# Reading an antibody interface with TonB

This site on the energy transducer TonB, from the Acinetobacter calcoaceticus/baumannii complex, poses a mixed chemical problem. Lysines, an arginine and glutamates lie among nonpolar side chains, including a tryptophan and a proline. A binder must cover the greasy surfaces while leaving each charge a partner or access to water.

The target sequence: MGPPLTIVEAEKYKQQYQKKIFKIWDVPPSSIGMSASVKVFLSDSGEIEQIIFLDKEDPKFKSSIEKAIWRASPFVLPSNPEVRKQVRKFNIKFVAK

The starting antibody Fv: VH: EVQLVESGGGLVQPGGSLRLSCAASGFTFSDYRMHWVRQAPGKGLEWVAYINPEEGVASYADSVKGRFTISADTSKNTAYLQMNSLRAEDTAVYYCARDNAGYGGQGPIAYWGQGTLVTVSS VL: DIQMTQSPSSLSASVGDRVTITCRASQSVLDELAWYQQKPGKAPKLLIYSATNLQSGVPSRFSGSRSGTDFTLTISSLQPEDFATYYCQQYLRAPLTFGQGTKVEIK

Folding the sequences together gives this model.
Amino acid sequence: MGPPLTIVEAEKYKQQYQKKIFKIWDVPPSSIGMSASVKVFLSDSGEIEQIIFLDKEDPKFKSSIEKAIWRASPFVLPSNPEVRKQVRKFNIKFVAK
Amino acid sequence: EVQLVESGGGLVQPGGSLRLSCAASGFTFSDYRMHWVRQAPGKGLEWVAYINPEEGVASYADSVKGRFTISADTSKNTAYLQMNSLRAEDTAVYYCARDNAGYGGQGPIAYWGQGTLVTVSS
Amino acid sequence: DIQMTQSPSSLSASVGDRVTITCRASQSVLDELAWYQQKPGKAPKLLIYSATNLQSGVPSRFSGSRSGTDFTLTISSLQPEDFATYYCQQYLRAPLTFGQGTKVEIK
């Protein structure tokens, strides 16, 4: 039994959001080897409501991530209400390589 | 070289409509947000709208929401501004401009056209 | 919306002077702030992005700095071609907003 279709669709949107953010992310050279886990909250229009870093991060590394997320906004939300609710909160792990 | 050429400005009566065009060349059009920025005579700069040509996602200043529509035709490398229900306060030089961030992201505006004048007068 | 308050609205200076223009954001914009130069009858020209980074082809006498939500454009030694109006702009989030401008006049 596969996961529900709404979960599969929501994961597609979240993967698109992550891809967009990573394309835009300008990784500071001083941050190579660092990683951060981040939670992003979106409004009903796909605008950023909140960005939460789960751990303390180097200020330059943190700022680069915040900029990438803001520069990628707004995010396109699906029309299905169940899928919309799921994608308005998503997690990203950033790894500076 | 990046080039942006606006056209379609002119004189129009209040309540009228006008469509501006911005022909772009010298870059991959779908990779960059396109902006419209206006400047009323003797006044400062006011951001009007942008579009992400790849996603079709647009955003507008409150002063033009519901009246103006930004669009893009990637097959023609052209952005448009459809202006409806025009008012005297919409009188300005309208600049087409390209965002510099790439990947449809938001960045500074490095490339500007020469502008096209829109005059809204009875 | 994020308001950008620019000061002064105008200034007069002599060639060779150090000129400072300030811009305050009503809330945090991180370092997502640009400075533009505009001469009469011309489109704006990007000078500074990311608060402190000099755009390619811009003379090194232009510099930008940031302290929190306060941003500064400095021209270290004013030249005749620097007579223009200068605008700051935040590009963190829409609506993108400009300061009201600072007109720099040569004495």

All structures and outcomes here come from computer prediction, with no laboratory measurement behind them. The prefixes H: and L: mark the binder's heavy and light chains, and unprefixed residues belong to TonB. Numbering is sequential along each chain. Each trial mutates the parent, meaning the best design so far.

## Trial 1

H:Asn52 in CDR-H2 grazes Lys20, while H:Gln106 in CDR-H3 rests against Arg71, their backbones hydrogen-bonded. What happens with aspartate in place of H:Asn52 and asparagine in place of H:Gln106?

Result: The variant underperforms badly in silico and is dropped. No reliable pose emerges. Asparagine could still make a backbone bond, so lost packing or the new charge at H:52 may be responsible.

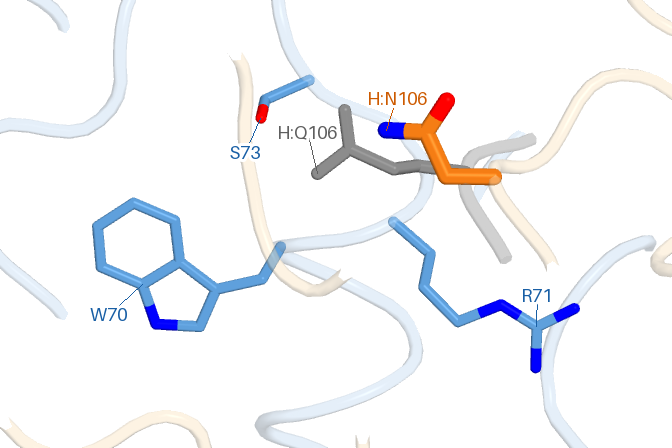
Asparagine (new, orange) in place of H:Gln106 (old, gray), with target residues Trp70, Arg71 and Ser73 in blue. In every panel, a dashed line is a polar contact in that particular model; a bond that most other predictions lack is treated as absent in the text.

## Trial 2

In CDR-L1, L:Asp31 forms a salt bridge with Lys67, and L:Glu32 touches that lysine while pairing with Arg71. How does the design fare with arginine in place of L:Asp31 and aspartate in place of L:Glu32?

Result: It greatly underperforms the parent in silico, and its placement is uncertain. Arginine probably repels Lys67, and the shorter acid may fall short of Arg71.

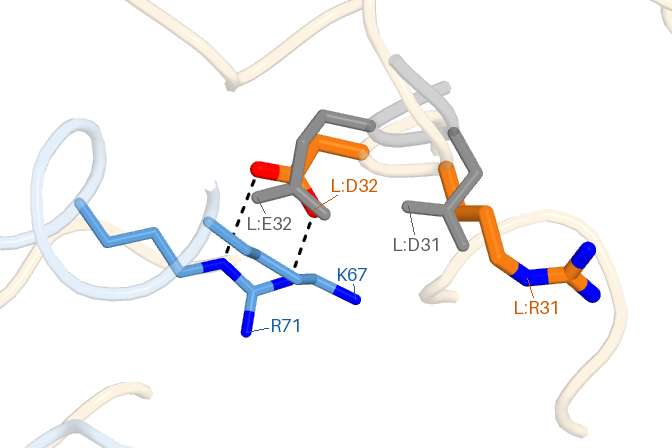
Arginine in place of L:Asp31 and aspartate in place of L:Glu32, beside Lys67 and Arg71.

## Trial 3

H:Tyr103 in CDR-H3 lies against the helical residue Lys23. What does serine in place of H:Tyr103 do?

Result: The two designs are about level in silico, and tyrosine stays. Serine also touches Lys23, suggesting that the aromatic ring adds little.

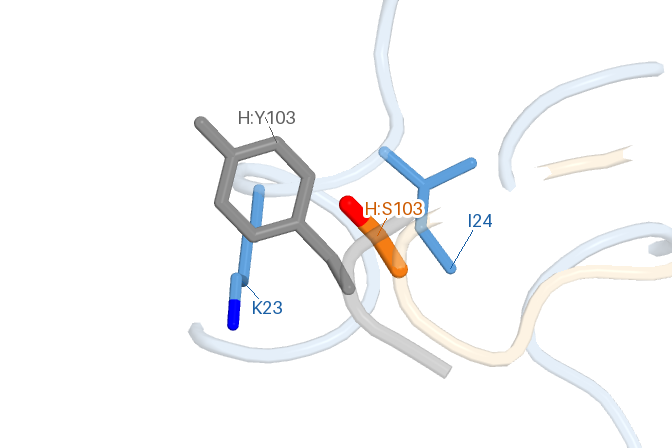
Serine in place of H:Tyr103, near Lys23 and Ile24.

## Trial 4

L:Leu92 in CDR-L3 sits against Trp70. How does tyrosine in place of L:Leu92 compare?

Result: Tyrosine underperforms in silico, so leucine remains. The complex is too uncertain for its contacts to be read, but a rigid, hydroxyl-bearing ring may fit beside Trp70 less easily than an aliphatic chain.

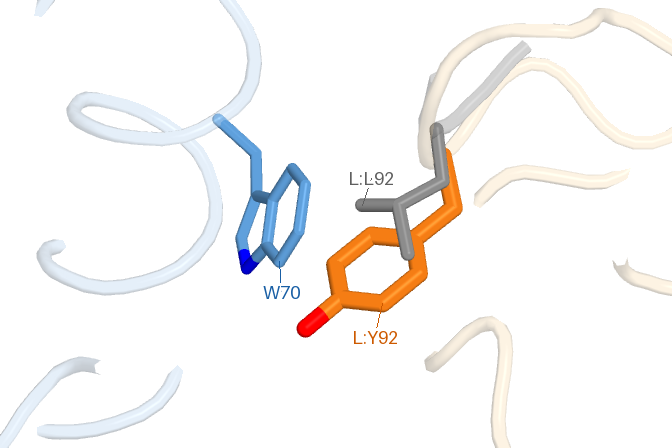
Tyrosine in place of L:Leu92, beside Trp70.

## Trial 5

Both L:Leu92 and L:Arg93 contact Trp70. What follows from arginine in place of L:Leu92 and lysine in place of L:Arg93?

Result: In silico, the pair underperforms by a wide margin and is discarded. There is no dependable structure to inspect. Possible costs include trading nonpolar packing for extra positive charge at a basic helix, and losing the flat guanidinium group at L:93.

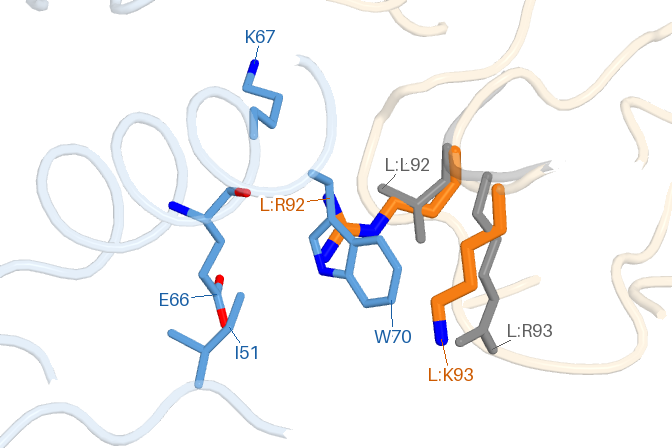
Arginine in place of L:Leu92 and lysine in place of L:Arg93, overlaid on the parent's pose near Glu66, Lys67 and Trp70.

## Trial 6

L:Leu30 leans on Glu66, and L:Glu32 meets Lys67 and Arg71 along the same helix. What about phenylalanine in place of L:Leu30 and arginine in place of L:Glu32?

Result: The parent far outperforms this variant in silico, and the variant's pose is unresolved. Reversing the charge plausibly turns a salt bridge into repulsion, although the bulkier ring could also contribute.

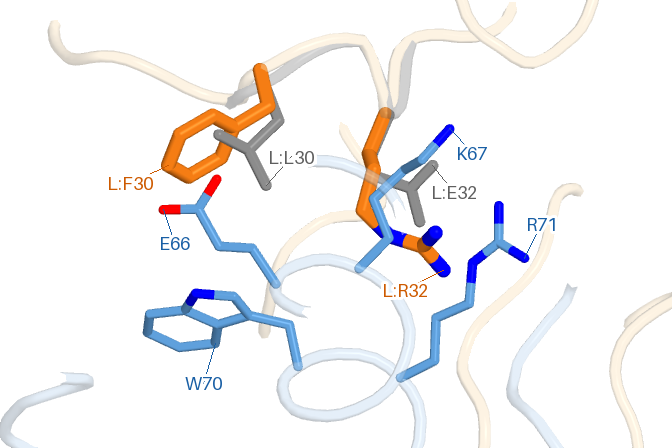
Phenylalanine in place of L:Leu30 and arginine in place of L:Glu32, overlaid on the parent's pose with Glu66, Lys67, Trp70 and Arg71.

## Trial 7

H:Tyr103 contacts Lys23, while nearby H:Gly105 only brushes Ile24 and Arg71. What comes of histidine in place of H:Tyr103 and serine in place of H:Gly105?

Result: This design strongly outperforms in silico and becomes the parent. Histidine keeps the Lys23 contact, serine settles against Ile24 and Arg71, and H:Ser59 gains a hydrogen bond to Glu47. Serine may fill space that glycine leaves empty, but the credit cannot be divided between the mutations.

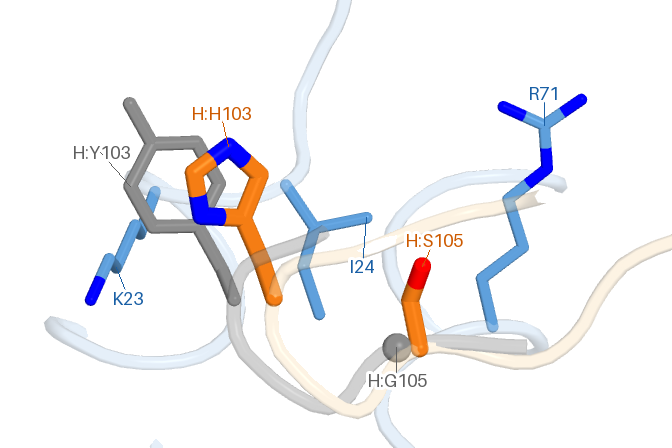
Histidine in place of H:Tyr103 and serine in place of H:Gly105, with Lys23, Ile24 and Arg71.

## Trial 8

H:Ser105 now meets Ile24 and Arg71, and L:Leu92 still touches Trp70. What is the effect of leucine in place of H:Ser105 and serine in place of L:Leu92?

Result: The variant underperforms severely in silico, with no trustworthy pose, and is set aside. Leucine may crowd the helices at H:105, while serine may leave Trp70 poorly covered.

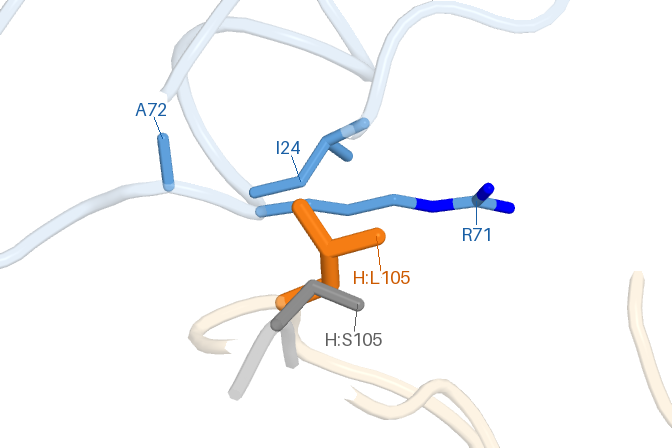
Leucine in place of H:Ser105, overlaid on the parent's pose near Ile24, Arg71 and Ala72.

## Trial 9

In this parent, L:Glu32 lies against Lys67 without a steady salt bridge to Arg71. What does glutamine in place of L:Glu32 change?

Result: It roughly ties in silico, and glutamate is kept. Glutamine preserves the Lys67 contact, and H:Ser105 gains a hydrogen bond to Arg71. The negative charge appears dispensable here when length and shape are retained.

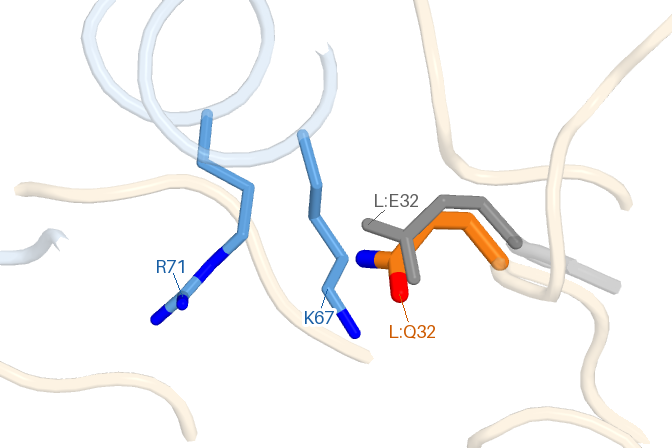
Glutamine in place of L:Glu32, beside Lys67 and Arg71.

## Trial 10

H:Ser105 nestles against Ile24 and Arg71, and L:Leu92 against Trp70. How do threonine in place of H:Ser105 and tyrosine in place of L:Leu92 perform?

Result: Together they underperform heavily in silico, and neither is kept. Tyrosine reaches Trp70, but threonine retains only Ile24. H:Tyr50 also loses Pro74, and L:Leu30 loses Glu66, suggesting that added bulk shifts the interface. Since tyrosine alone is unfavorable in trial 4, threonine's share is unclear.

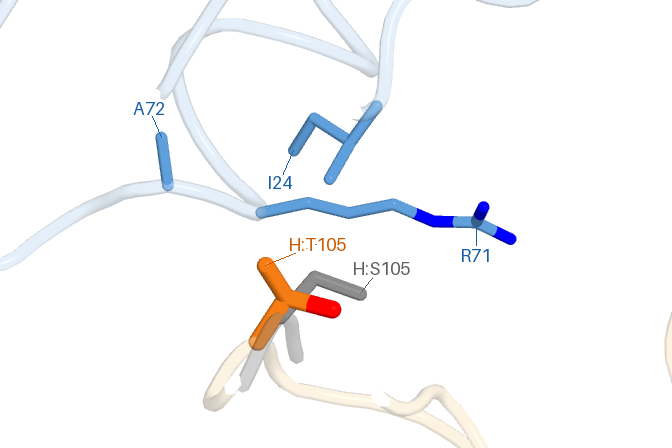
Threonine in place of H:Ser105, near Ile24, Arg71 and Ala72.

## Trial 11

H:Arg33 in CDR-H1 hydrogen-bonds to the backbone of Arg71 and Ser73, though it sits near the similarly charged Lys20. L:Glu32 touches Lys67. What happens with valine in place of H:Arg33 and aspartate in place of L:Glu32?

Result: The parent outperforms the variant by a large margin in silico. The new contacts cannot be assigned, but valine's side chain cannot donate hydrogen bonds. That loss may outweigh any relief from repulsion, and the shortened acid may add to the cost.

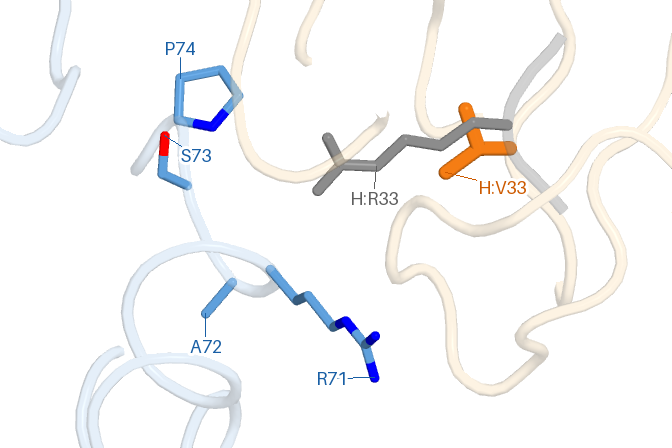
Valine in place of H:Arg33, with Arg71, Ala72, Ser73 and Pro74.

## Trial 12

While H:Arg33 holds the target's backbone, H:Val57 in CDR-H2 covers the loop residues Pro74 and Val76. What about phenylalanine in place of H:Arg33 and tryptophan in place of H:Val57?

Result: The aromatic pair underperforms sharply in silico and is rejected, with no clear arrangement predicted. Phenylalanine cannot reproduce arginine's hydrogen bonds, and tryptophan may be too large for valine's space.

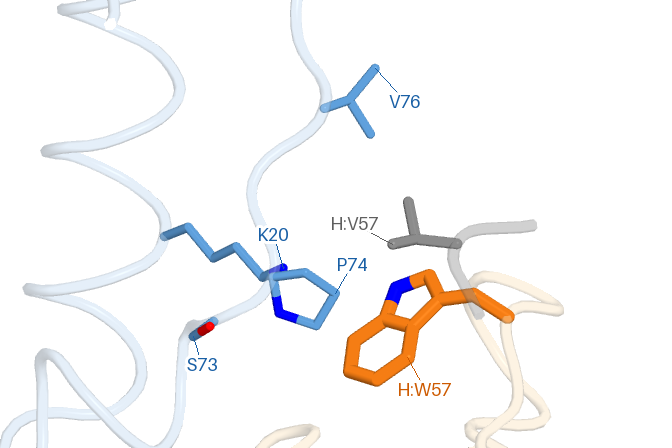
Tryptophan in place of H:Val57, with Lys20, Ser73, Pro74 and Val76.

## Trial 13

H:His103 rests on Lys23, and L:Leu92 on Trp70. What follows from asparagine in place of H:His103 and methionine in place of L:Leu92?

Result: The variant outperforms in silico, and both mutations carry forward. Each position keeps its partner, while H:Ser105 loses its packing against Arg71. These contacts do not explain the gain. Flexible methionine may mold better to Trp70, but asparagine could equally be responsible.

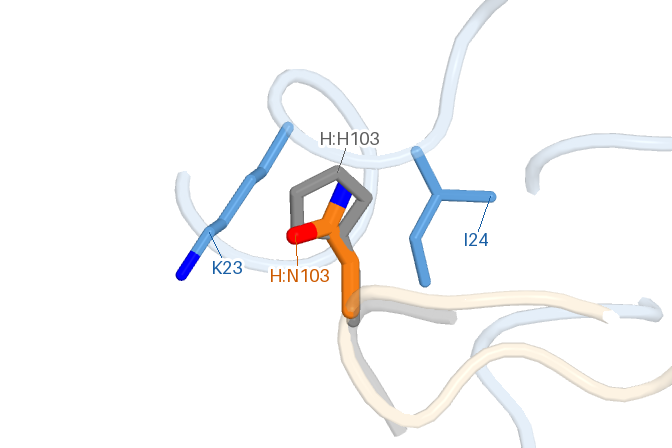
Asparagine in place of H:His103, near Lys23 and Ile24.

## Trial 14

H:Tyr50 in CDR-H2 presses against Pro74. How does methionine in place of H:Tyr50 fare?

Result: Methionine outperforms tyrosine in silico, giving a new parent. It only skims Pro74, so direct contact does not account for the improvement. Removing the ring might let neighboring residues settle more comfortably.

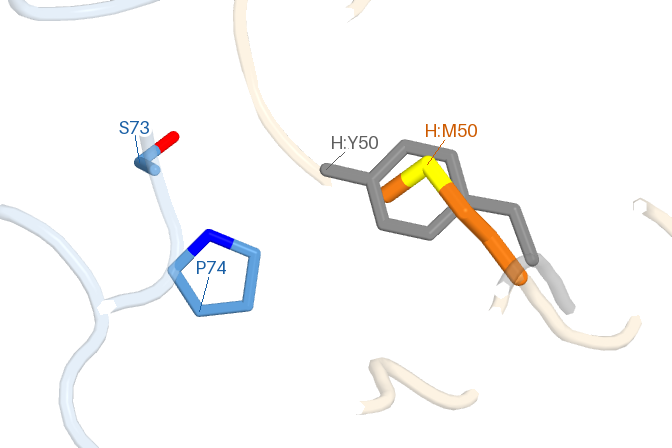
Methionine in place of H:Tyr50, beside Ser73 and Pro74.

## Trial 15

H:Val57 contacts Pro74 and Val76, and L:Arg93 lies along Trp70. What comes of leucine in place of H:Val57 and tyrosine in place of L:Arg93?

Result: In silico this design underperforms markedly, leaving the parent unchanged. Its orientation on TonB is uncertain. Leucine may be too long for the loop, or tyrosine may poorly replace a cation beside tryptophan.

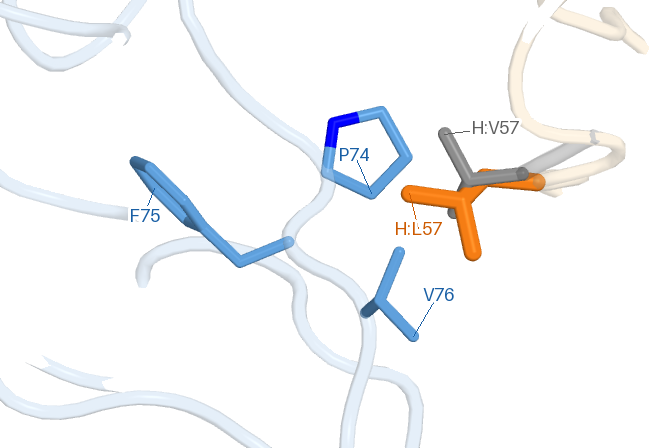
Leucine in place of H:Val57, near Pro74, Phe75 and Val76.

## Trial 16

H:Ser59 in CDR-H2 hydrogen-bonds to Glu47, and H:Gly104 in CDR-H3 lightly touches Arg71. What is the effect of phenylalanine in place of H:Ser59 and alanine in place of H:Gly104?

Result: The pair greatly underperforms in silico and is not adopted. Phenylalanine trades the hydrogen bond for contact with Pro74, and alanine finds no consistent partner. H:Ser105 regains Arg71, but H:Glu55 no longer packs against Lys20 or Val76. The ring may displace CDR-H2, or alanine may restrict CDR-H3.

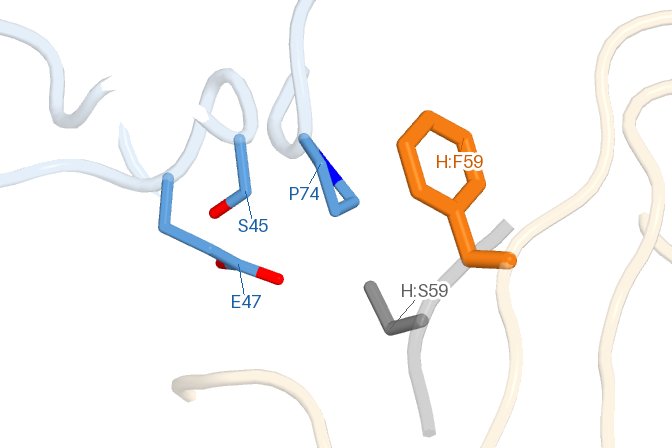
Phenylalanine in place of H:Ser59, with Ser45, Glu47 and Pro74.

## The resulting design

The best design is that of trial 14, which far outperforms the start in silico. It carries methionine in place of H:Tyr50, asparagine in place of H:Tyr103, serine in place of H:Gly105 and methionine in place of L:Leu92.

Its sequence: VH: EVQLVESGGGLVQPGGSLRLSCAASGFTFSDYRMHWVRQAPGKGLEWVAMINPEEGVASYADSVKGRFTISADTSKNTAYLQMNSLRAEDTAVYYCARDNAGNGSQGPIAYWGQGTLVTVSS VL: DIQMTQSPSSLSASVGDRVTITCRASQSVLDELAWYQQKPGKAPKLLIYSATNLQSGVPSRFSGSRSGTDFTLTISSLQPEDFATYYCQQYMRAPLTFGQGTKVEIK

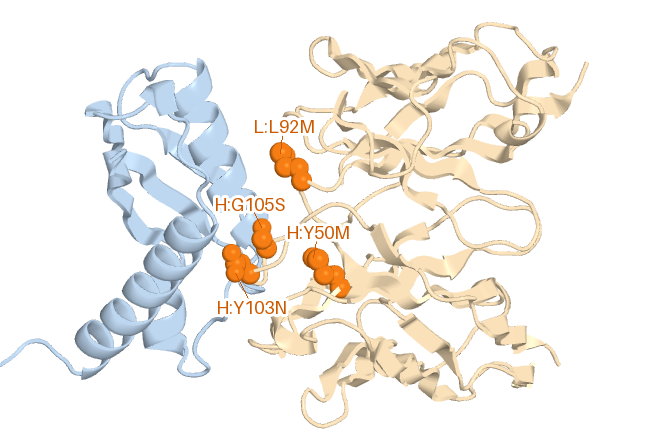
The whole final complex, with TonB pale blue, the binder pale orange and side chains that differ from the start as orange spheres.

## What TonB wants from a binder

The predictions favor acidic partners for the basic helices. In the confidently modelled final interface, H:Glu55 pairs with Lys20, L:Asp31 with Lys67 and L:Glu32 with Arg71, although glutamine serves about equally at L:32 in an earlier parent. H:Arg33 and the backbone of H:Gln106 hydrogen-bond to the target's backbone, and H:Ser59 bonds to Glu47.

For packing, the favored side chains are mostly nonaromatic: valine at H:57 over Pro74 and Val76, serine at H:105 against Ile24, leucine at L:30 along Glu66 and Lys67, and methionine at L:92 with arginine at L:93 against Trp70. A compact polar residue suffices at H:103, and methionine is preferred to tyrosine at H:50.

The predictions disfavor tyrosine at L:92. On the less direct evidence of paired mutations, they also argue against placing positive charge at L:31, L:32 or L:92, adding bulk at H:57, H:59 or H:105, shortening L:Glu32 or H:Gln106, and replacing H:Arg33 or L:Arg93.